The target is lipopolysaccharide core biosynthesis protein from Enterobacteriaceae.

Target sequence: MIIEYIEGIELVDMPEISDEVRGKIKQSIYSLHQHGMVSGDPHKGNFILQGNEIRIIDLSGKRPSRQRKAKDRIDLERHYGIKNNVRDIGFYLLIYKKKLRNFLRRIKGKGKR

Starting minibinder sequence: QSYVSLNIRASKKKARIYFKRIKKSIKKKGIPFLKYSKKKHSYLIIYKDKNKIYRILIEIKDN

The two are predicted to dock like this:
Amino acid sequence: MIIEYIEGIELVDMPEISDEVRGKIKQSIYSLHQHGMVSGDPHKGNFILQGNEIRIIDLSGKRPSRQRKAKDRIDLERHYGIKNNVRDIGFYLLIYKKKLRNFLRRIKGKGKR
Amino acid sequence: QSYVSLNIRASKKKARIYFKRIKKSIKKKGIPFLKYSKKKHSYLIIYKDKNKIYRILIEIKDN
């Protein structure tokens, strides 16, 4: 009773994504993080809906970090409207990294004058 | 009974890396496998943690 040959639908081909499917996407990414992996780019092109289950395509080979897990969760909200309620140290470190990068870019922009 | 599925499709090289990484993660927690298998086109891990059964399938791309 294995579902190994059930046809799937790529999310890019779906006109709408239901709240149920969003929940399954969230569960899949959070489960991925639980098992020491990150997606790295959780856009619609990386998912197949197959028999009420989500299949993830093309995972990052990078080692997990709190920041990379936080980025996945932020990207889930951006792509699917899945609210990110996890405000851990990885989330705040990611924010501080963005602030520092923007500051350095601003300094380099002033140097062009 | 709660059932959690994680399904991944990857190239052969990445699938092998993910399979090893997932196994290591579970073993580090001291959780025994209910089933794990290596097949021509897939890797499968099933384990139980508290009241949940986790099924992790890594499908190998044909290309």

All structures and binding effects described here are computed predictions, and none is an experimental measurement.

## Variant 1: Tyr47Phe and Leu57Gly

In the starting binder, Tyr47 on strand 3 rests against target His35 and hydrogen-bonds to it, while Leu57 on strand 4 grazes target Arg55.

The two swaps are expected to hurt, so the starting design remains the baseline, the best design so far and the parent of the next variant. The model cannot place this variant reliably on the target. Losing the tyrosine hydroxyl may matter, and glycine may loosen the strand.

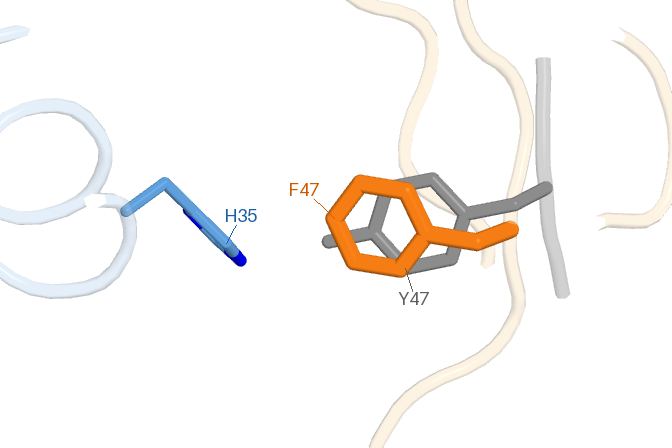
Tyr47Phe beside target His35, with the old side chain in gray, the new one in orange and the target residue in blue. Only one of the repeated predictions is pictured each time, with dashes for its possible hydrogen bonds; the discussion ignores those that don't recur across predictions.

## Variant 2: Lys14Gly and Ser25Asn

Both swaps lie on binder helix 1, where Lys14 forms a salt bridge with target Asp58 and Ser25 touches target His35.

This variant is expected to be a weaker binder. Asn25 hydrogen-bonds to the target His35 backbone, Gly14 only brushes target Gly61, and binder Ile26 loses its packing against His35. Binder Lys61 now pairs with target Asp58, but this may not offset losing the original bridge and putting a flexible glycine in a helix.

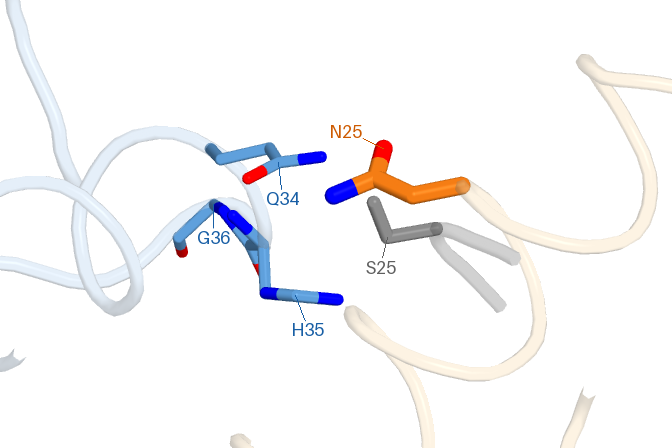
Ser25Asn with target Gln34, His35 and Gly36.

## Variant 3: Ser25Thr and Tyr43Leu

Binder Ser25, which lies against target His35, becomes threonine. Tyr43, on strand 3 and without lasting target contact, becomes leucine.

The pair is predicted to be beneficial, and both swaps enter the baseline. Thr25 still meets target His35, Leu43 stays out of the interface, and binder Ile26 loses its packing against the histidine. Threonine's extra methyl may improve the local fit, but the contacts do not clearly explain the gain or show which swap supplies it.

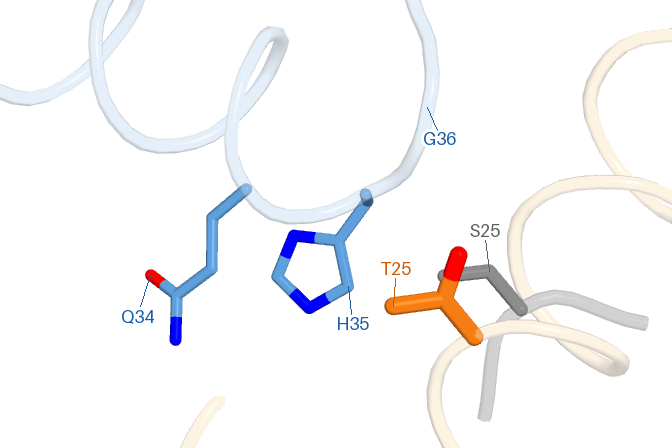
Ser25Thr beside target Gln34, His35 and Gly36.

## Variant 4: Val4Ile and Tyr18Leu

Val4 on binder strand 1 touches target Gln27. Tyr18 on the helix covers target Met37 and Leu59 and hydrogen-bonds to the backbone of target Leu59 and Ser60.

Together the swaps are predicted to be harmful. Ile4 and Leu18 keep the same packing partners, but the hydrogen bonds disappear. This suggests that the site favors a side chain offering a polar tip as well as a hydrophobic surface.

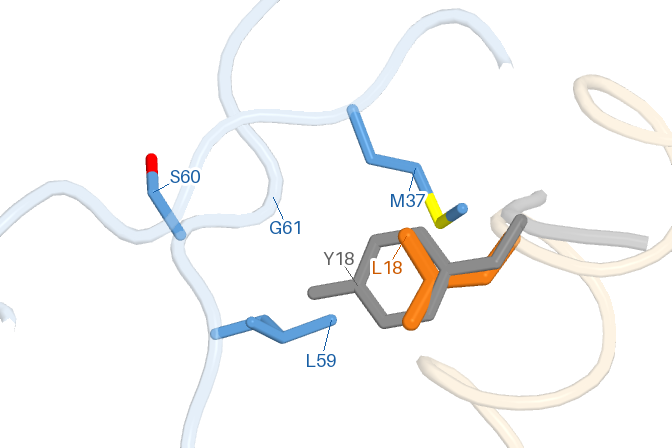
Tyr18Leu with target Met37, Leu59, Ser60 and Gly61.

## Variant 5: Asn7Phe and Thr25Ser

Asn7 on binder strand 1 hydrogen-bonds to the target's Glu53 and Ile54 backbone, lies along its Arg55, and pairs backbone to backbone with its Ile56. Thr25, against target His35, reverts to serine.

The result is expected to be a weaker binder. Ser25 retains the histidine contact, and Phe7 keeps the packing and backbone pairing. The bonds to target Glu53 and Ile54 are lost, a likely cost of replacing an amide with a nonpolar ring.

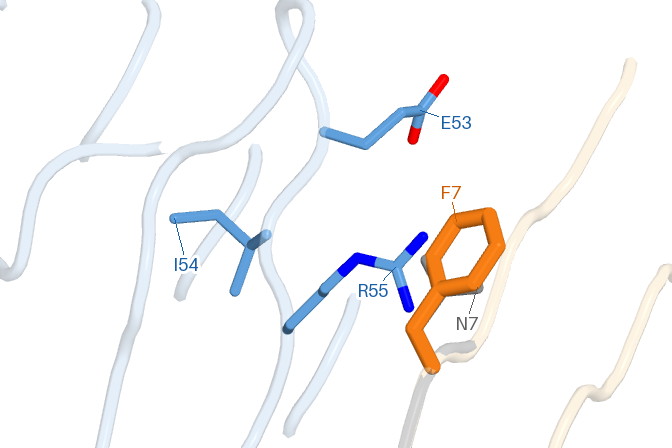
Asn7Phe alongside target Glu53, Ile54 and Arg55.

## Variant 6: Lys20Ser and Thr25Asp

On the binder helix, Lys20 has no persistent target partner, whereas Thr25 leans on target His35.

These swaps are predicted to be strongly deleterious, and no dependable bound arrangement emerges. Aspartate may be costly to shield from water at this site, and both new residues tend to favor a helix less than lysine does.

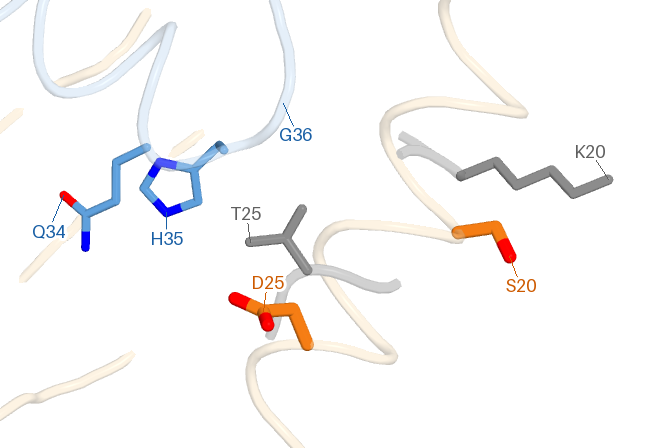
Thr25Asp and Lys20Ser, shown with target Gln34, His35 and Gly36.

## Variant 7: Ile8Tyr and Arg21Ser

Ile8 on binder strand 1 sits in a hydrophobic patch formed by target Leu32, Met37 and Leu59. From the helix, Arg21 hydrogen-bonds to the backbone of target Gly61 and Lys62.

Replacing both is expected to hurt greatly. The binder's position becomes uncertain. Tyrosine is plausibly too large for the patch, and serine is probably too short to reach the target loop.

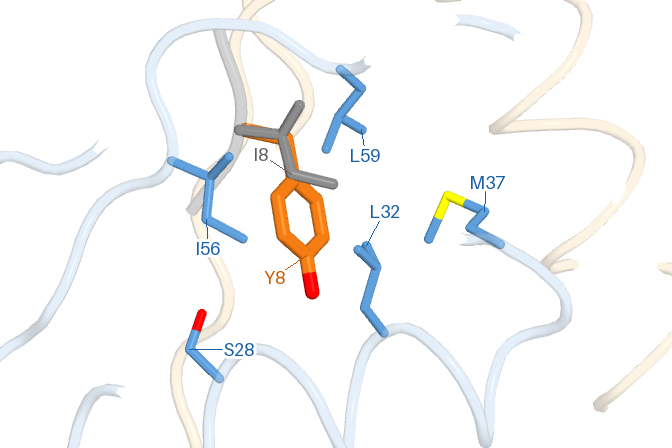
Ile8Tyr among target Leu32, Met37, Ile56 and Leu59.

## Variant 8: Arg21Glu and Ile26Phe

Binder Arg21 bonds to the target backbone at Gly61 and Lys62, while Ile26, further along the helix, only skims target His35.

The combination is predicted to be very harmful, with no convincing complex modelled. Glutamate cannot donate hydrogen bonds to backbone carbonyls as arginine can, which may explain the loss, though the bulk of Phe26 could also contribute.

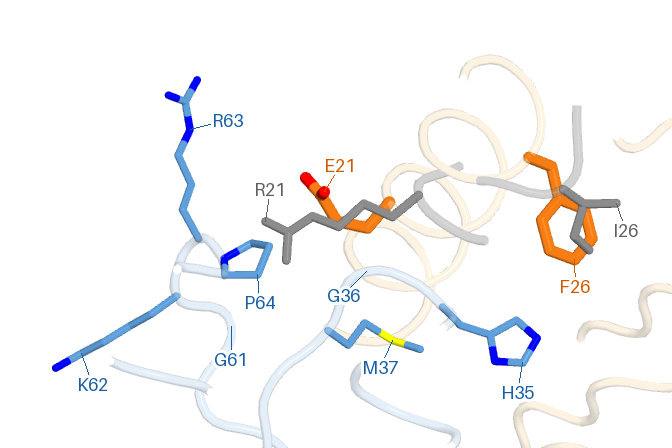
Arg21Glu and Ile26Phe with target His35, Met37, Gly61 and Lys62.

## Variant 9: Leu6Phe and Ile8Phe

These swaps share one face of binder strand 1. Leu6 contacts target Ser28, Ser31 and Leu32, and Ile8 contacts target Leu32, Met37 and Leu59.

The variant is expected to be a much weaker binder, and its placement is unresolved. Both side chains remain hydrophobic, so shape is the likelier problem: the rings may hold the strand too far from the target to pair with it.

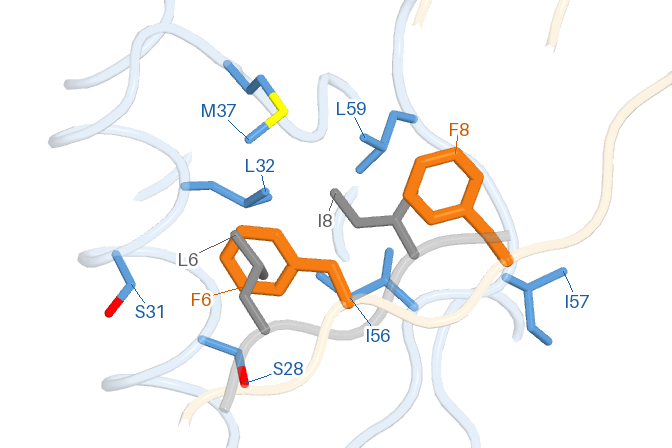
Leu6Phe and Ile8Phe with target Ser28, Ser31, Leu32, Met37 and Leu59.

## Variant 10: Lys29Leu and Tyr47Thr

Lys29 on the binder helix has only marginal contact with target Gln34. Tyr47 supplies both packing and a hydrogen bond to target His35.

This pair is predicted to be highly deleterious. No reliable binding geometry is found, but threonine probably cannot span the distance to the histidine. As in variant 1, a second swap prevents assigning the loss to position 47 alone.

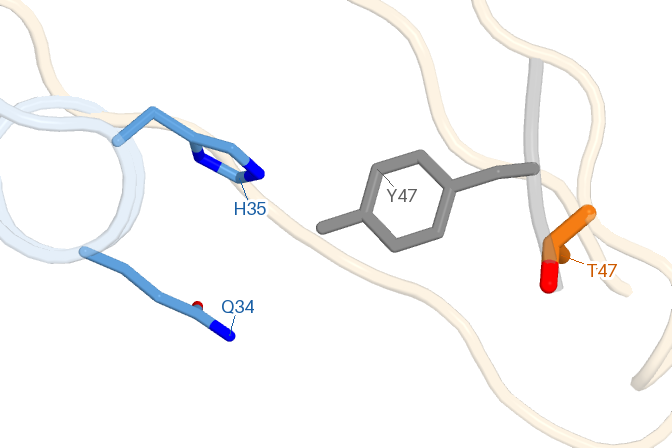
Tyr47Thr near target Gln34 and His35, with the variant laid onto the earlier design's pose.

## Variant 11: Tyr18Gln and Thr25Gln

Glutamine replaces binder Tyr18, which engages target Met37, Leu59 and Ser60, and binder Thr25, which touches target His35.

The swaps are expected to hurt. Gln18 retains only target Met37. Gln25 keeps the histidine contact and, like binder Tyr54, gains a hydrogen bond to target Gln34. However, binder Asn7 loses its bond to target Ile54, and binder Arg21 releases target Gly61 and Lys62. The new bonds apparently do not repay these losses.

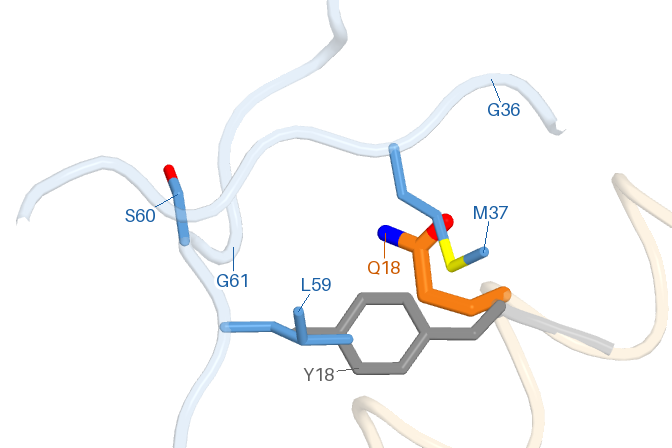
Tyr18Gln with target Met37, Leu59, Ser60 and Gly61.

## Variant 12: Leu6Ile and Lys12Ala

Binder Leu6 lies across Ser28, Ser31 and Leu32 of the target helix. Lys12, on the binder helix, makes no stable target contact.

The change is predicted to be deleterious. Ala12 also has no partner, and Ile6 reaches only target Ser31. Moving the side-chain branch closer to the backbone seems to spoil the fit, even at the same volume.

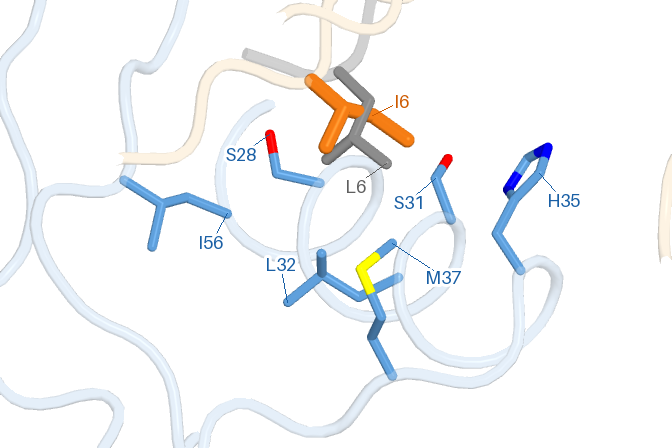
Leu6Ile beside target Ser28, Ser31 and Leu32.

## Variant 13: Leu6Val and Ile8Val

Valine shortens binder Leu6 and Ile8, which between them cover target Ser28, Ser31, Leu32, Met37 and Leu59.

This design is expected to be a far weaker binder. The model does not settle on a complex, perhaps because the valines leave the patch underfilled. Taken with variant 9, this suggests a narrow size preference for the pair.

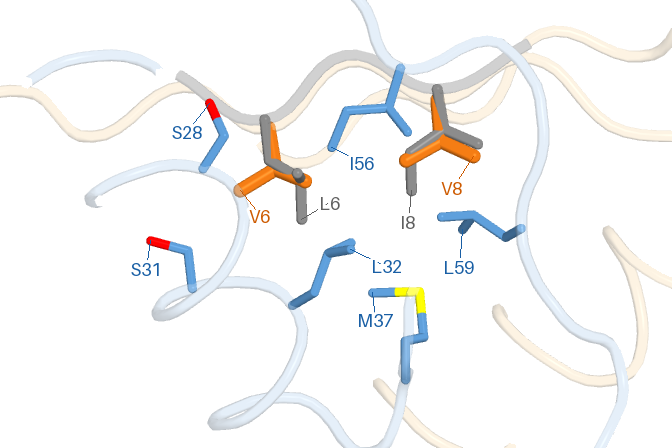
Leu6Val and Ile8Val with target Ser28, Ser31, Leu32, Met37 and Leu59.

## Variant 14: Asn7Asp and Ile22Thr

Binder Asn7 hydrogen-bonds to the target strand at Glu53, Ile54 and Ile56. Ile22, on the binder helix, presses against target His35 and Met37.

The swaps are predicted to be severely harmful, leaving no trustworthy pose. Aspartate lacks the amide's donor group and would bring a negative charge near target Glu53, while threonine offers less hydrophobic surface. Either could account for the result.

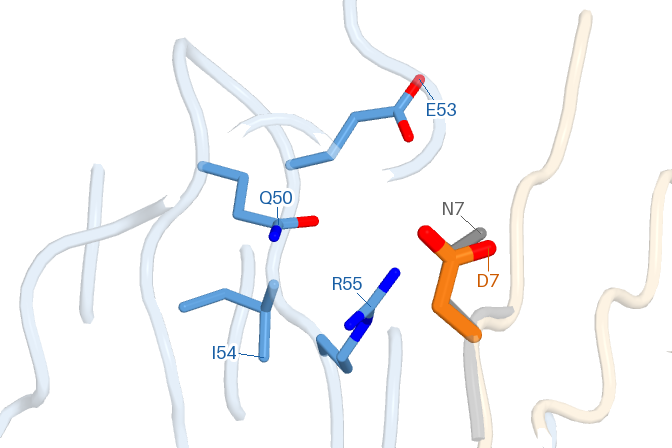
Asn7Asp with target Gln50, Glu53, Ile54 and Arg55.

## Variant 15: Ser5Asn and Thr25Tyr

Ser5 on binder strand 1 lightly touches target Ser28 and Glu53, and Thr25 rests on target His35.

Swapping both is expected to hurt. Tyr25 keeps that contact and adds packing and a hydrogen bond with target Gln34. Asn5 lies against target Glu53 and bonds to it, but binder Asn7 loses its own bond there. The asparagines may be competing for one partner.

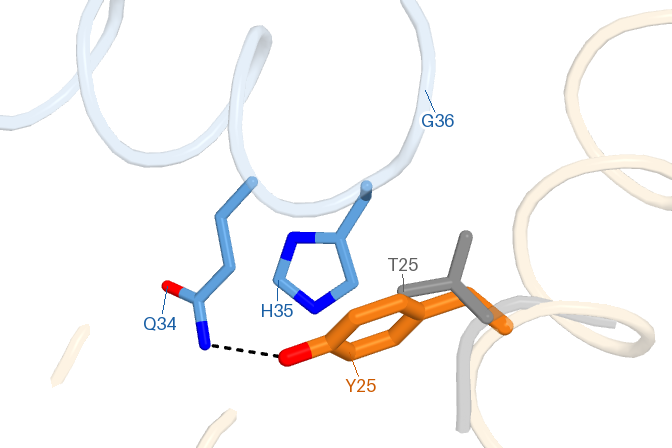
Thr25Tyr beside target Gln34, His35 and Gly36.

## Variant 16: Ser5Asn and Tyr54Ala

Binder Ser5, in glancing contact with target Ser28 and Glu53, again becomes asparagine. Tyr54 on binder strand 4, which flanks target His35, becomes alanine.

The variant is expected to be a weaker binder. Asn5 again touches and bonds to target Glu53, but Ala54 has no steady partner. Binder Val4 also loses target Gln27, and binder Asn7 its bond to target Ile54. Removing a ring beside the histidine plausibly contributes.

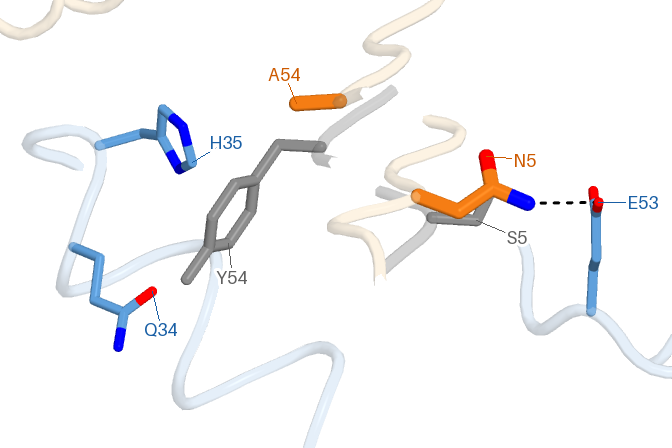
Ser5Asn and Tyr54Ala with target Gln34, His35 and Glu53.

## Variant 17: Leu6Asp and Tyr54Val

Both binder positions face the target helix, Leu6 at its Ser28, Ser31 and Leu32, and Tyr54 at its His35.

The pair is predicted to be strongly deleterious, and the binder cannot be positioned with confidence. Burying a charge against target Leu32 is probably costly, and valine may be too short to cover the histidine.

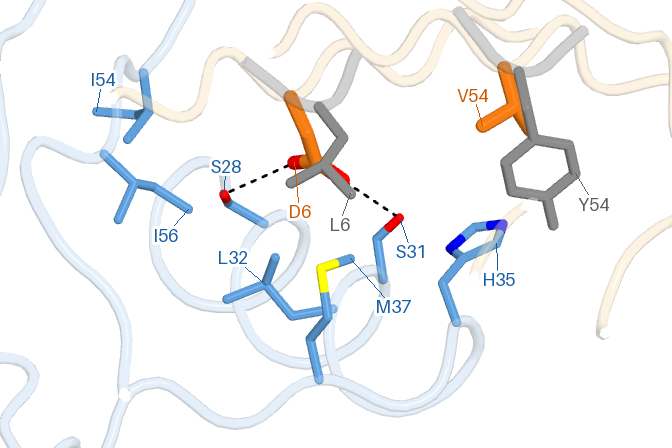
Leu6Asp and Tyr54Val with target Ser28, Ser31, Leu32 and His35.

## Variant 18: Ser5Pro and Leu57Phe

Binder Ser5 grazes target Ser28 and Glu53. Leu57 on strand 4 has no sustained target contact in the current baseline.

This variant is expected to be a much stronger binder and becomes the baseline. Pro5 nestles against target Glu53, Phe57 just brushes target Arg55, and binder Arg9 gains packing against that arginine. Proline may stiffen the start of the strand, and phenylalanine may support the sheet or neighboring side chains. These modest contact changes do not fully explain so large a gain, and neither swap is tested alone.

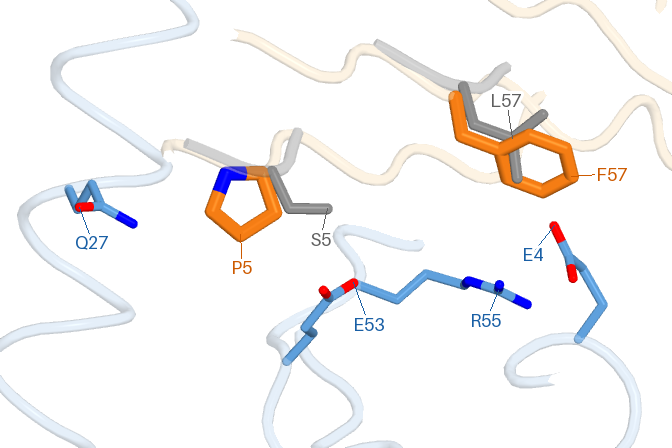
Ser5Pro and Leu57Phe with target Glu4, Gln27, Glu53 and Arg55.

## Final design

Variant 18 is the best design overall. It carries Ser5Pro, Ser25Thr, Tyr43Leu and Leu57Phe, has a confidently modelled interface, and is expected to be a far stronger binder than the starting design.

Final sequence: QSYVPLNIRASKKKARIYFKRIKKTIKKKGIPFLKYSKKKHSLLIIYKDKNKIYRIFIEIKDN

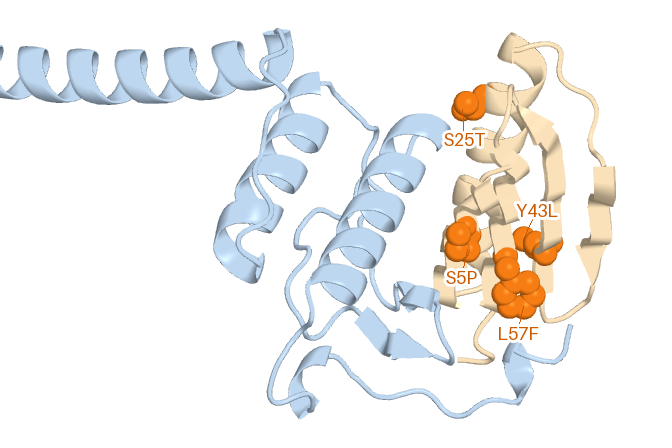
The final complex, with the target in pale blue, the binder in pale orange and the side chains that differ from the start as orange spheres.

## What the predictions favor

The predictions favor a binder strand that pairs with the backbone of target Ile56 through binder positions 7 and 9. On that strand, medium-sized aliphatic side chains, Leu6 and Ile8, fill the surface around target Leu32, Met37 and Leu59. A neutral amide, Asn7, bonds to target Glu53 and Ile54.

From the binder helix, Tyr18 combines hydrophobic packing with hydrogen bonds to the target backbone, and Arg21 provides a long donor that reaches target Gly61 and Lys62. Salt bridges join binder Lys14 to target Asp58 and binder Glu59 to target Arg55. Target His35 is surrounded by binder Ile22, Thr25, Tyr47, Tyr54 and Ile56, a largely hydrophobic cradle with a hydrogen bond from Tyr47. The binder pairs Thr25 with Leu43 and Pro5 with Phe57 are favored as well.

Because every variant contains two swaps, preferences at single positions remain inferences. With that limit, the predictions disfavor enlarging or shrinking binder positions 6 and 8, placing acidic residues at 6, 7, 21 or 25, replacing the tyrosines at 18, 47 or 54, and introducing glycine at 14 or 57. They also disfavor new hydrogen bonds that come at the expense of existing contacts.